# Remodelling a Minibinder on the Edge Strand of a Carbon-Nitrogen Hydrolase

## The site and the starting design

A binder for this site must solve two problems at once. It has to pair its own backbone with a target strand, and it has to cover a neighbouring nonpolar patch ringed by charged side chains. The target is a nitrilase-related carbon-nitrogen hydrolase from Actinomycetes, possibly shown here as a single domain. The binder is a minibinder of one strand, a long helix and a tail. No measured affinity supports any verdict below: structures and outcomes alike are computed.

Target sequence: MGENLVVAAVQPRVLDGDVEANVASHAESIISADARLVVFPELSLTGYRVDAEPVDLAGDAVAELVRACAATRSVALAGAPVETPGGRFIAMVRVDAAGVTVAYRKTF

Starting design: SEYIIPIKFINESEDGESFTMELILDYDDGKYEVKAIKDEKSEALETASEEIKKFFKEAIKNILEFLKTEPDFKIKEN

This is the structural model for those sequences.
Amino acid sequence: MGENLVVAAVQPRVLDGDVEANVASHAESIISADARLVVFPELSLTGYRVDAEPVDLAGDAVAELVRACAATRSVALAGAPVETPGGRFIAMVRVDAAGVTVAYRKTF
Amino acid sequence: SEYIIPIKFINESEDGESFTMELILDYDDGKYEVKAIKDEKSEALETASEEIKKFFKEAIKNILEFLKTEPDFKIKEN
């Protein structure tokens, strides 16, 4: 199965604090771009607010992203605050058919 | 080694403007470095708003950081 587009970089319409809506728009973009790698901006899942609640990467809120990546056999990068035992930080998260993990943390 | 990555930039915040650019990378010794950036309309990025320029720079940075964490994510040559 040949895929012509390698990377799509998407600037989505982001609603501050509305993770469910942002996940839905990201998933739509993943499907329509149909690229091997879909890249979204920093904080794209929560909006501009640096004090937004951390996104639960294993939770139901991000499951639609996982399904979109599974449907297109793609990887997506999206921005979100995350919380770990070592603290809270802003990260780029990696989404694929297997789930969501931290790809790397953003440093200030 | 030289890799050419077509990147489609999609601005959905402003009703779906898009354009394609080519990111040309050198891969050597396990590391990707930007060699060149080409677009079909070589003036499009220079006349873009500061928001679009920032989005473009951020996207390239994130692609490079991702490739450091995913050494098996091969960019196909055609």

In the modelled complex, the binder's first strand pairs with target residues Val7, Ala9 and Gln11. Its helix covers target Leu37, Val39, Leu77, Met92 and Tyr104, and its tail lies near target Arg36 and Arg94. Each trial below changes the best design so far.

## 1. Trial 1: Glu51His/Ile63Pro/Lys74Arg

Two mutations fall in the helix, where Glu51 hydrogen-bonds to target Gln11 and Ile63 lies against target Val7. The third is in the tail, where Lys74 has no lasting partner. The triple mutant is expected to be a weaker binder, so the starting design is retained. His51 now meets target Val39 and Met92 and hydrogen-bonds to target Tyr104, but in a different pose, while Pro63 and Arg74 touch nothing consistently. Proline fits poorly inside a helix, which may contribute.

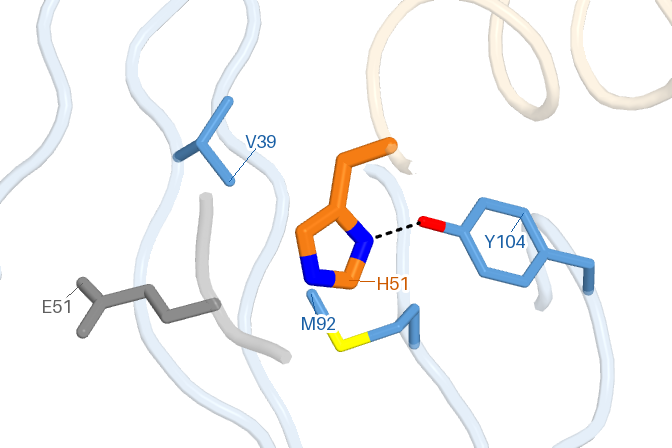
Glu51His with target Val39, Met92 and Tyr104, the old binder laid onto the new pose; the old side chain is gray, the new one orange and the target blue. In every panel, a dashed line is a polar contact in that particular model; only those that persist from model to model count as bonds in the text.

## 2. Trial 2: Phe9Met/Ile10Phe/Glu51Leu

On the strand, Phe9 rests on target Ala9, and Ile10 covers target Val10 while its backbone pairs with target Ala9 and Gln11. Glu51, on the helix, again starts with its hydrogen bond to target Gln11. The calculation sees no real difference, and the starting design stays in place. Met9 keeps its neighbour, Phe10 adds target Ala8 without disturbing the pairing, and Leu51 loses its contact. The nonpolar surface gained on the strand may offset the lost hydrogen bond.

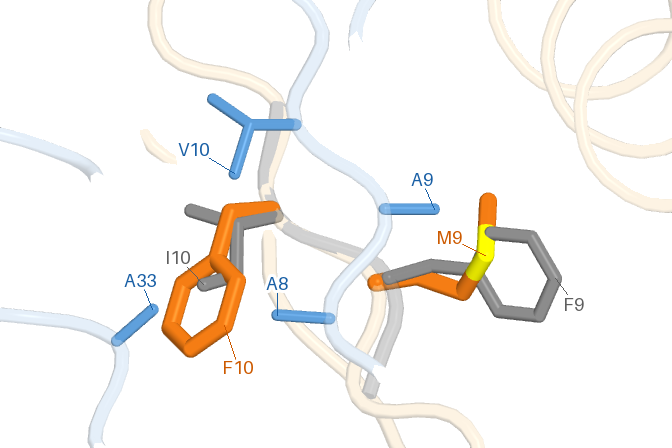
Ile10Phe and Phe9Met with target Ala8, Ala9, Val10 and Ala33.

## 3. Trial 3: Glu12Ala/Ala59Phe/Lys61Arg

Glu12, in the loop after the strand, covers target Val10, pairs through its backbone with target Gln11 and hydrogen-bonds to target Ser29. On the helix, Ala59 only grazes target Ala9 and Val39, and Lys61 sits uncomfortably near target Lys106, which is also positive. This combination falls far behind in the prediction and is not carried forward. Ala12 retains only a trace of contact with target Val10, Phe59 reaches target Ala9, Arg61 finds no lasting partner, and the pose shifts. Alanine cannot replace glutamate's polar contact, a probable part of the cost.

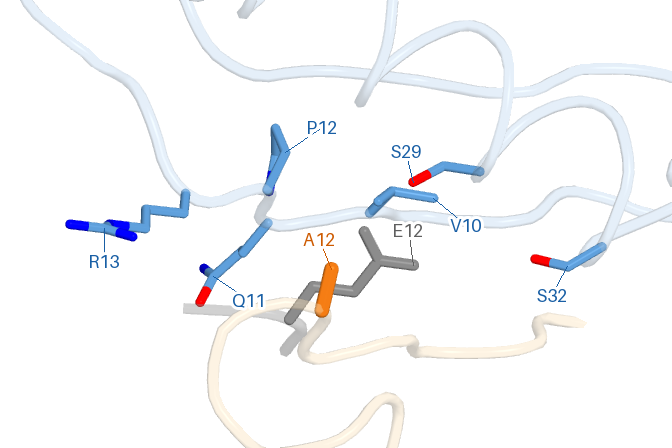
Glu12Ala with target Val10, Gln11, Pro12, Arg13, Ser29 and Ser32.

## 4. Trial 4: Phe66His/Lys74Arg

Phe66, late in the helix, fills the space beside target Leu37, Val75 and Leu77; Lys74 in the tail is still without a partner. The pair comes out level with the best design so far, which remains the starting design. His66 keeps only target Leu37, and Arg74 gains nothing. The lost nonpolar contacts would suggest a penalty, so the contacts do not explain this result.

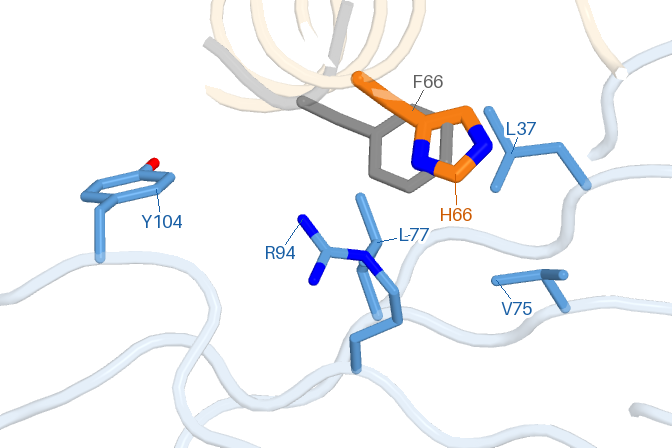
Phe66His with target Leu37, Val75, Leu77, Arg94 and Tyr104.

## 5. Trial 5: Ile52Thr/Glu65Trp

Both mutations lie on the helix. Ile52 has no lasting target contact, and Glu65 leans on target Tyr104. The double mutant is favored by the calculation and becomes the best design so far. Thr52 hydrogen-bonds to target Gln11, while Trp65 spreads over target Leu77, Ala103 and Tyr104. A broad aromatic side chain probably suits this nonpolar patch better than a charged one, though the two mutations are not separated.

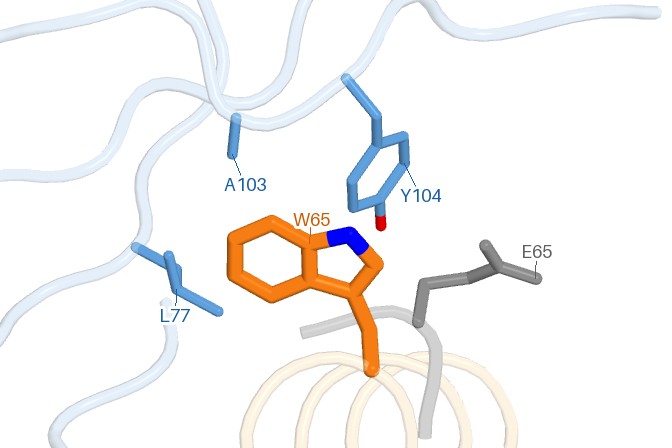
Glu65Trp with target Leu77, Ala103 and Tyr104.

## 6. Trial 6: Asn62Leu/Trp65Lys/Ile75Leu

Asn62, on the helix, touches target Leu77 and hydrogen-bonds to target Tyr104. Trp65 has the contacts just described, and Ile75 in the tail meets target Leu5. The prediction barely moves, and the best design so far is kept. Leu62 covers target Val39, Leu77, Met92 and Tyr104, Lys65 retains only target Tyr104, and Leu75 stays on target Leu5. The added nonpolar contact at 62 may compensate for what is lost at 65.

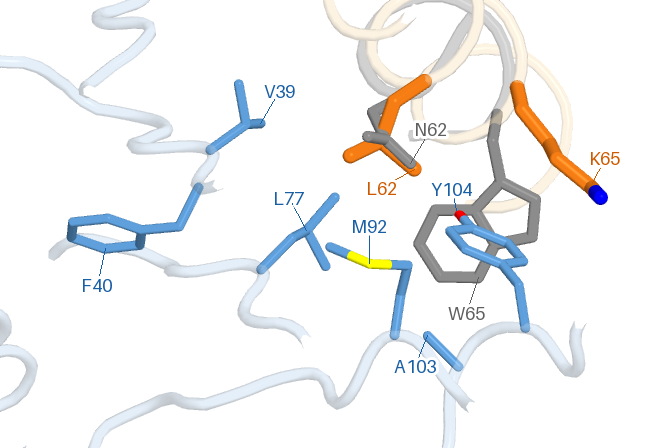
Asn62Leu and Trp65Lys with target Val39, Phe40, Leu77, Met92, Ala103 and Tyr104.

## 7. Trial 7: Ile7Met/Ile63Trp

Ile7 on the strand and Ile63 on the helix both lie against target Val7. Changing them together is strongly disfavored by the calculation, and the design from trial 5 remains the reference. Met7 holds its contact, and Trp63 reaches target Leu5, Val7 and Leu37. Yet the backbone pairing of binder Pro6 with target Val7 disappears. Tryptophan is much bulkier than isoleucine, and making room for it may disturb the strand.

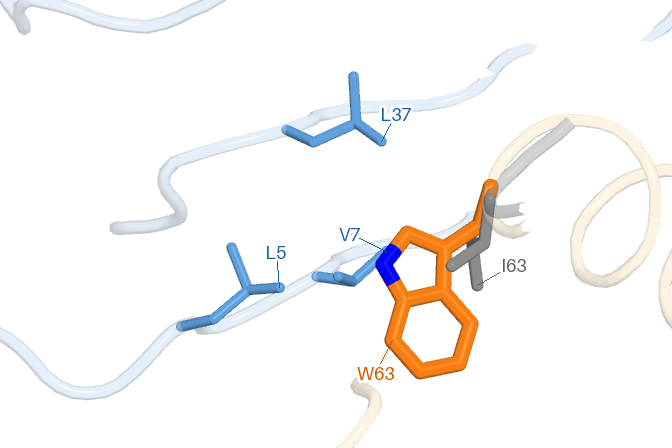
Ile63Trp with target Leu5, Val7 and Leu37.

## 8. Trial 8: Phe55Leu/Lys74Tyr

Phe55 is a hub of the helix, touching target Ala9, Val10, Gln11, Phe40 and Pro41; Lys74 only brushes target Glu3. The outcome is a tie, and nothing is carried forward. Leu55 keeps just target Gln11, while Tyr74 settles against target Asn4 and Leu5. New tail contacts may balance the thinner contact at 55, including a salt bridge from binder Glu77 to target Arg36.

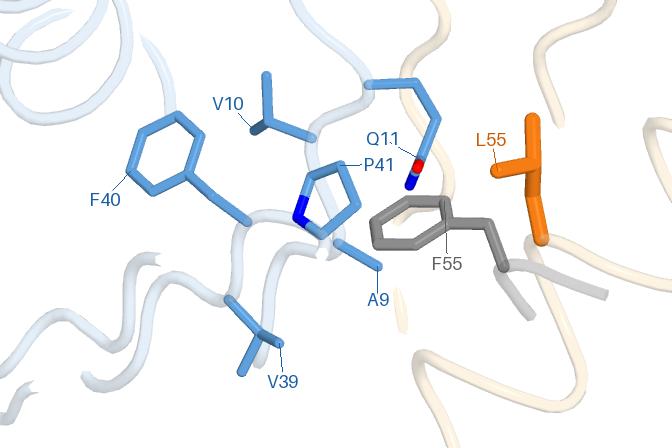
Phe55Leu with target Ala9, Val10, Gln11, Val39, Phe40 and Pro41.

## 9. Trial 9: Phe73Val/Ile75Leu

Both mutations are in the tail, where Phe73 lies against target Leu5 and Arg36, and Ile75 against target Leu5. The new pair comes out ahead in the prediction and replaces the best design so far. Val73 moves to target Glu3, and Leu75 stays on target Leu5. Elsewhere, binder Lys54 forms a salt bridge with target Glu42, an attraction that could help, but the contacts at the mutated positions do not clearly account for the gain.

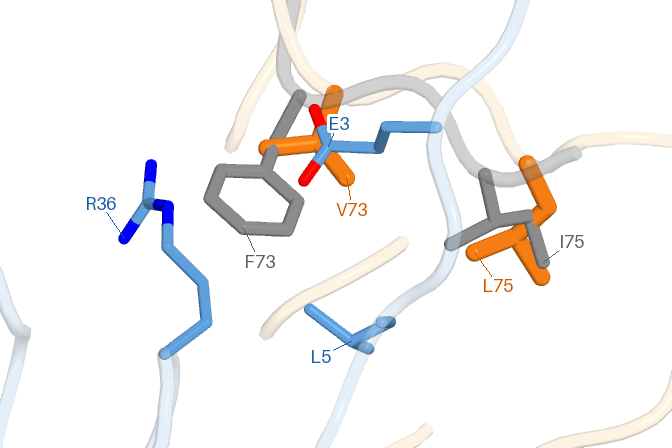
Phe73Val and Ile75Leu with target Glu3, Leu5 and Arg36.

## 10. Trial 10: Trp65Leu/Leu75His

Trp65 covers target Leu77, Ala103 and Tyr104 from the helix, and Leu75 holds target Leu5 from the tail. With both replaced, the design is expected to be a weaker binder, and the trial 9 design stands. Leu65 reaches only target Tyr104, and His75 has no steady partner. Nonpolar contact shrinks at both positions, a plausible cause that cannot be assigned to either one.

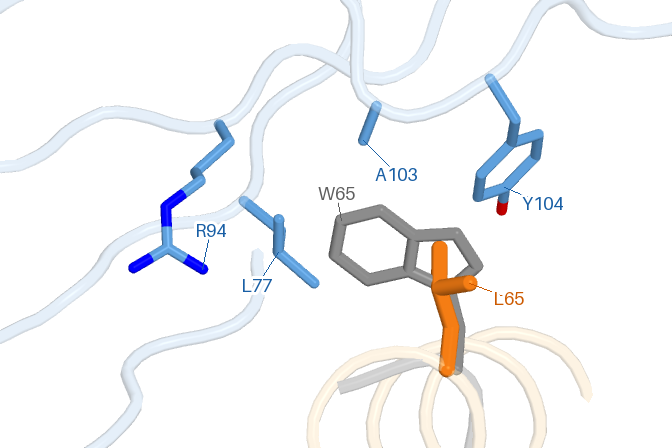
Trp65Leu with target Leu77, Arg94, Ala103 and Tyr104.

## 11. Trial 11: Pro6Phe/Phe9Tyr/Leu75Ile

On the strand, Pro6 pairs through its backbone with target Val7, and Phe9 rests on target Ala9; Leu75 again touches target Leu5. The triple mutant is predicted to bind far more weakly, leaving the best design so far untouched. Phe6 meets target Asn4 and Val6 and keeps the pairing with target Val7. Tyr9 exchanges target Ala9 for a hydrogen bond to target Gln11, and Ile75 shifts to target Asn4. The lost nonpolar contact at position 9 may matter, but three changes are entangled.

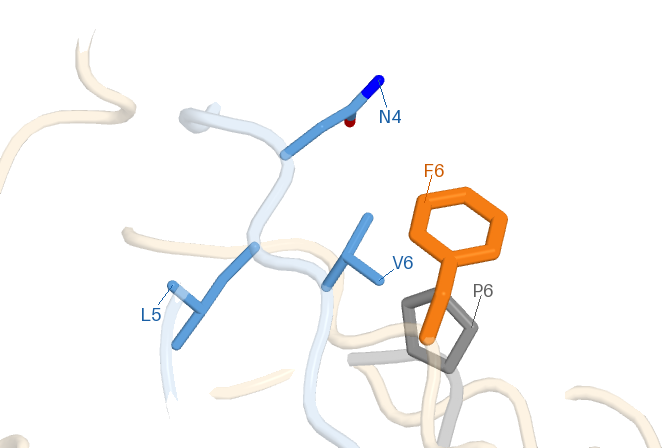
Pro6Phe with target Asn4, Leu5 and Val6.

## 12. Trial 12: Trp65Leu/Phe66Met

These neighbours on the helix share the nonpolar patch: Trp65 covers target Leu77, Ala103 and Tyr104, and Phe66 covers target Leu5, Leu37 and Val75. The double mutant comes out behind in the prediction, so both aromatic residues are kept. Leu65 touches only target Tyr104, whereas Met66 still covers target Leu37 and Val75 and adds Leu77. Reduced coverage at 65 is the likelier weakness, although trial 6 shows that losing Trp65 can be offset.

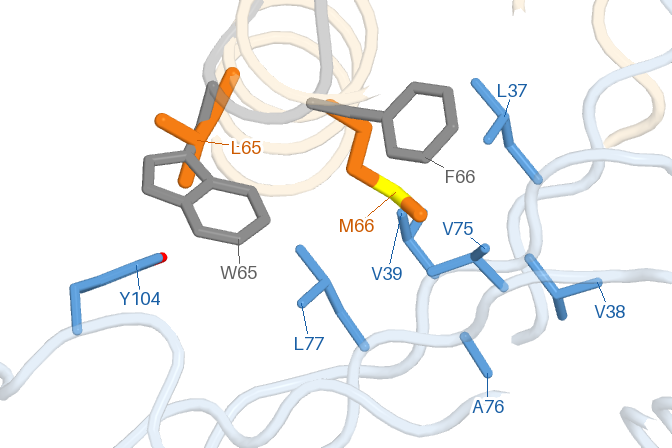
Phe66Met and Trp65Leu with target Leu37, Val38, Val39, Val75, Ala76, Leu77 and Tyr104.

## 13. Trial 13: Ile7Val/Phe9Met/Ile10Met

All three mutations are on the strand. Ile7 lies against target Val7, Phe9 against target Ala9, and Ile10 against target Val10, with its backbone paired to target Ala9 and Gln11. The trio is favored by the calculation and becomes the best design so far. Val7 and Met9 hold their contacts, while Met10 preserves the pairing and also reaches target Ala33. Slim, flexible nonpolar side chains may fit this small-residue surface well, even though the salt bridge from binder Lys54 is lost.

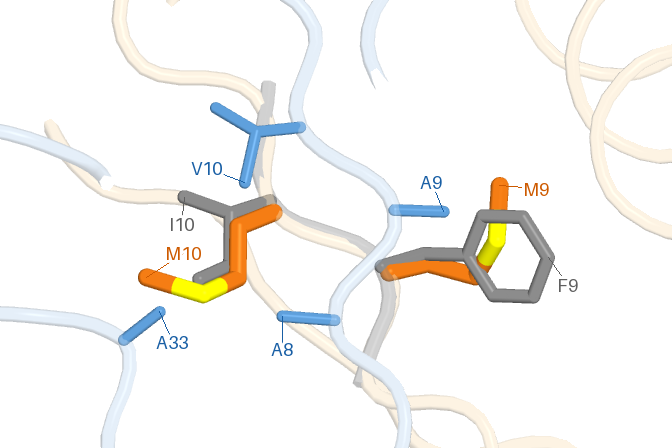
Ile10Met and Phe9Met with target Ala8, Ala9, Val10 and Ala33.

## 14. Trial 14: Asn11Phe/Glu12Lys/Phe55Tyr

Asn11, at the strand's end, touches target Gln11. Glu12 covers target Val10 and hydrogen-bonds to target Ser29, and Phe55 fills its hub on the helix. Together, the replacements are heavily disfavored by the calculation, and the trial 13 design is kept. Phe11 turns to target Ala9, and Lys12 keeps only backbone pairing. Tyr55 retains its neighbours and adds hydrogen bonds to the backbone of target Val10, Val39 and Phe40. As in trial 3, the hydrogen bond to target Ser29 is gone, which may explain part of the loss.

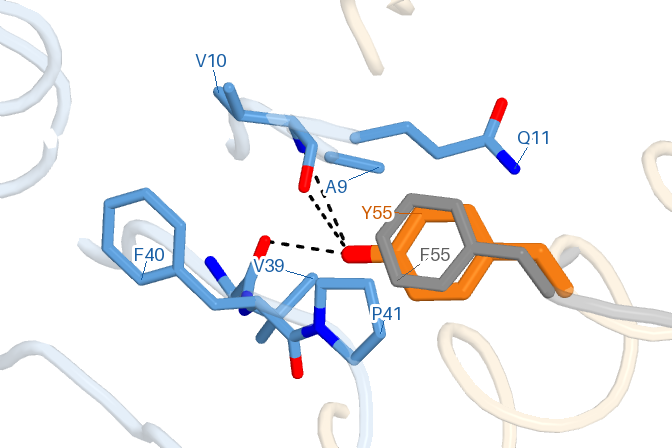
Phe55Tyr with target Ala9, Val10, Gln11, Val39, Phe40 and Pro41.

## 15. Trial 15: Met10Ile/Ser13Leu

Met10 touches target Val10 and Ala33, and Ser13, in the following loop, only skims target Gln11 and Arg13. Swapping both leaves the predicted binding essentially unchanged, and the best design so far stays. Ile10 keeps the backbone pairing and target Val10 but gives up Ala33; Leu13 lies against target Arg13. That new contact may make up for the lost one.

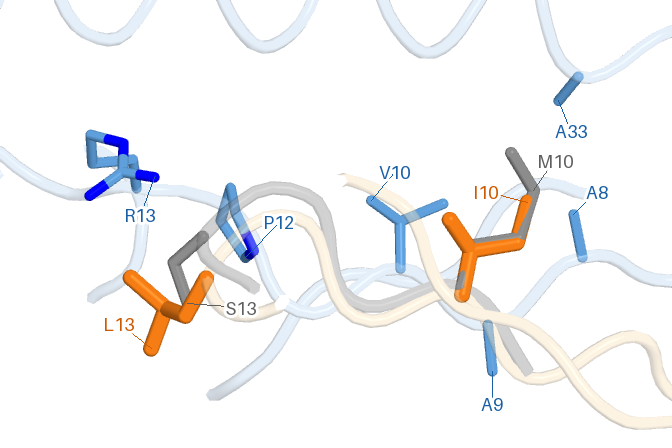
Met10Ile and Ser13Leu with target Ala8, Ala9, Val10, Pro12, Arg13 and Ala33.

## 16. Trial 16: Ser13Leu/Asn62Leu

Ser13 again starts with slight contact, while Asn62 touches target Val39 and Leu77 and hydrogen-bonds to target Tyr104. The calculation places the pair level with the best design so far, which is retained. Leu13 meets target Arg13, and Leu62 adds target Met92 but loses the hydrogen bond. Nonpolar contact and a polar bond appear roughly interchangeable at 62.

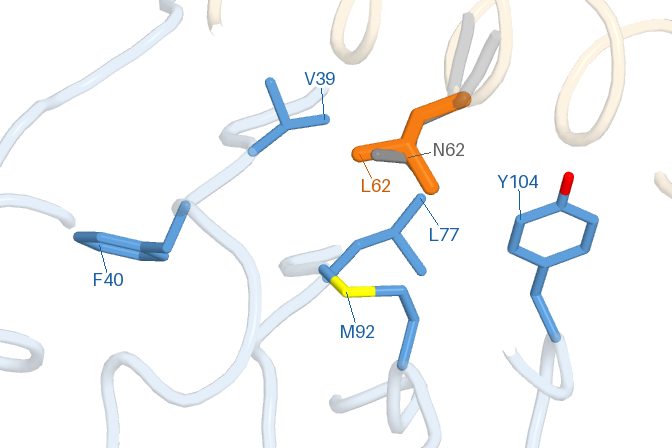
Asn62Leu with target Val39, Phe40, Leu77, Met92 and Tyr104.

## The final design

The overall best is the design from trial 13, which combines Ile7Val, Phe9Met, Ile10Met, Ile52Thr, Glu65Trp, Phe73Val and Ile75Leu. It is expected to be a far stronger binder than the starting design.

Final design: SEYIIPVKMMNESEDGESFTMELILDYDDGKYEVKAIKDEKSEALETASEETKKFFKEAIKNILWFLKTEPDVKLKEN

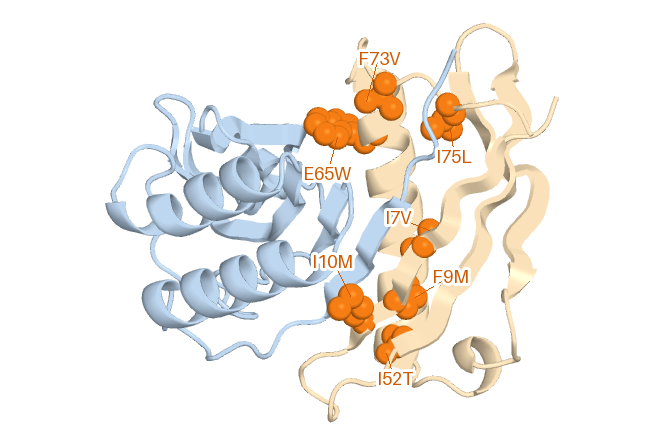
The whole final complex, with the target in pale blue, the binder in pale orange and the side chains that differ from the start as orange spheres.

## What this target wants from a binder

The predictions favor a binder strand that pairs with target Val7, Ala9 and Gln11 and carries modest nonpolar side chains. Valine at 7 and methionine at 9 belong to the best design, while position 10 accepts isoleucine, phenylalanine or methionine. Glu12 deserves protection: both trials that replace it fall far behind, though always alongside other mutations.

On the helix, the predictions favor broad nonpolar cover. Trp65 suits target Leu77, Ala103 and Tyr104; leucine there accompanies two weaker designs, while lysine is tolerated beside Leu62. Position 62 takes asparagine or leucine. Phe55 makes the widest contact, yet leucine passes in trial 8. Ile63 is best left alone, since proline and tryptophan both appear in weaker designs. Evidence at 66 is mixed, with histidine neutral and methionine tested only beside Trp65Leu.

In the tail, valine at 73 and leucine at 75 are the favored pair, and histidine at 75 is a doubtful choice. Glu70 forms a salt bridge with target Arg94 in the final model, but no trial tests it. What to avoid, on this evidence, is losing the polar contact at 12, forcing bulk or proline into 63, and trimming the nonpolar cover at 65 without replacing it nearby.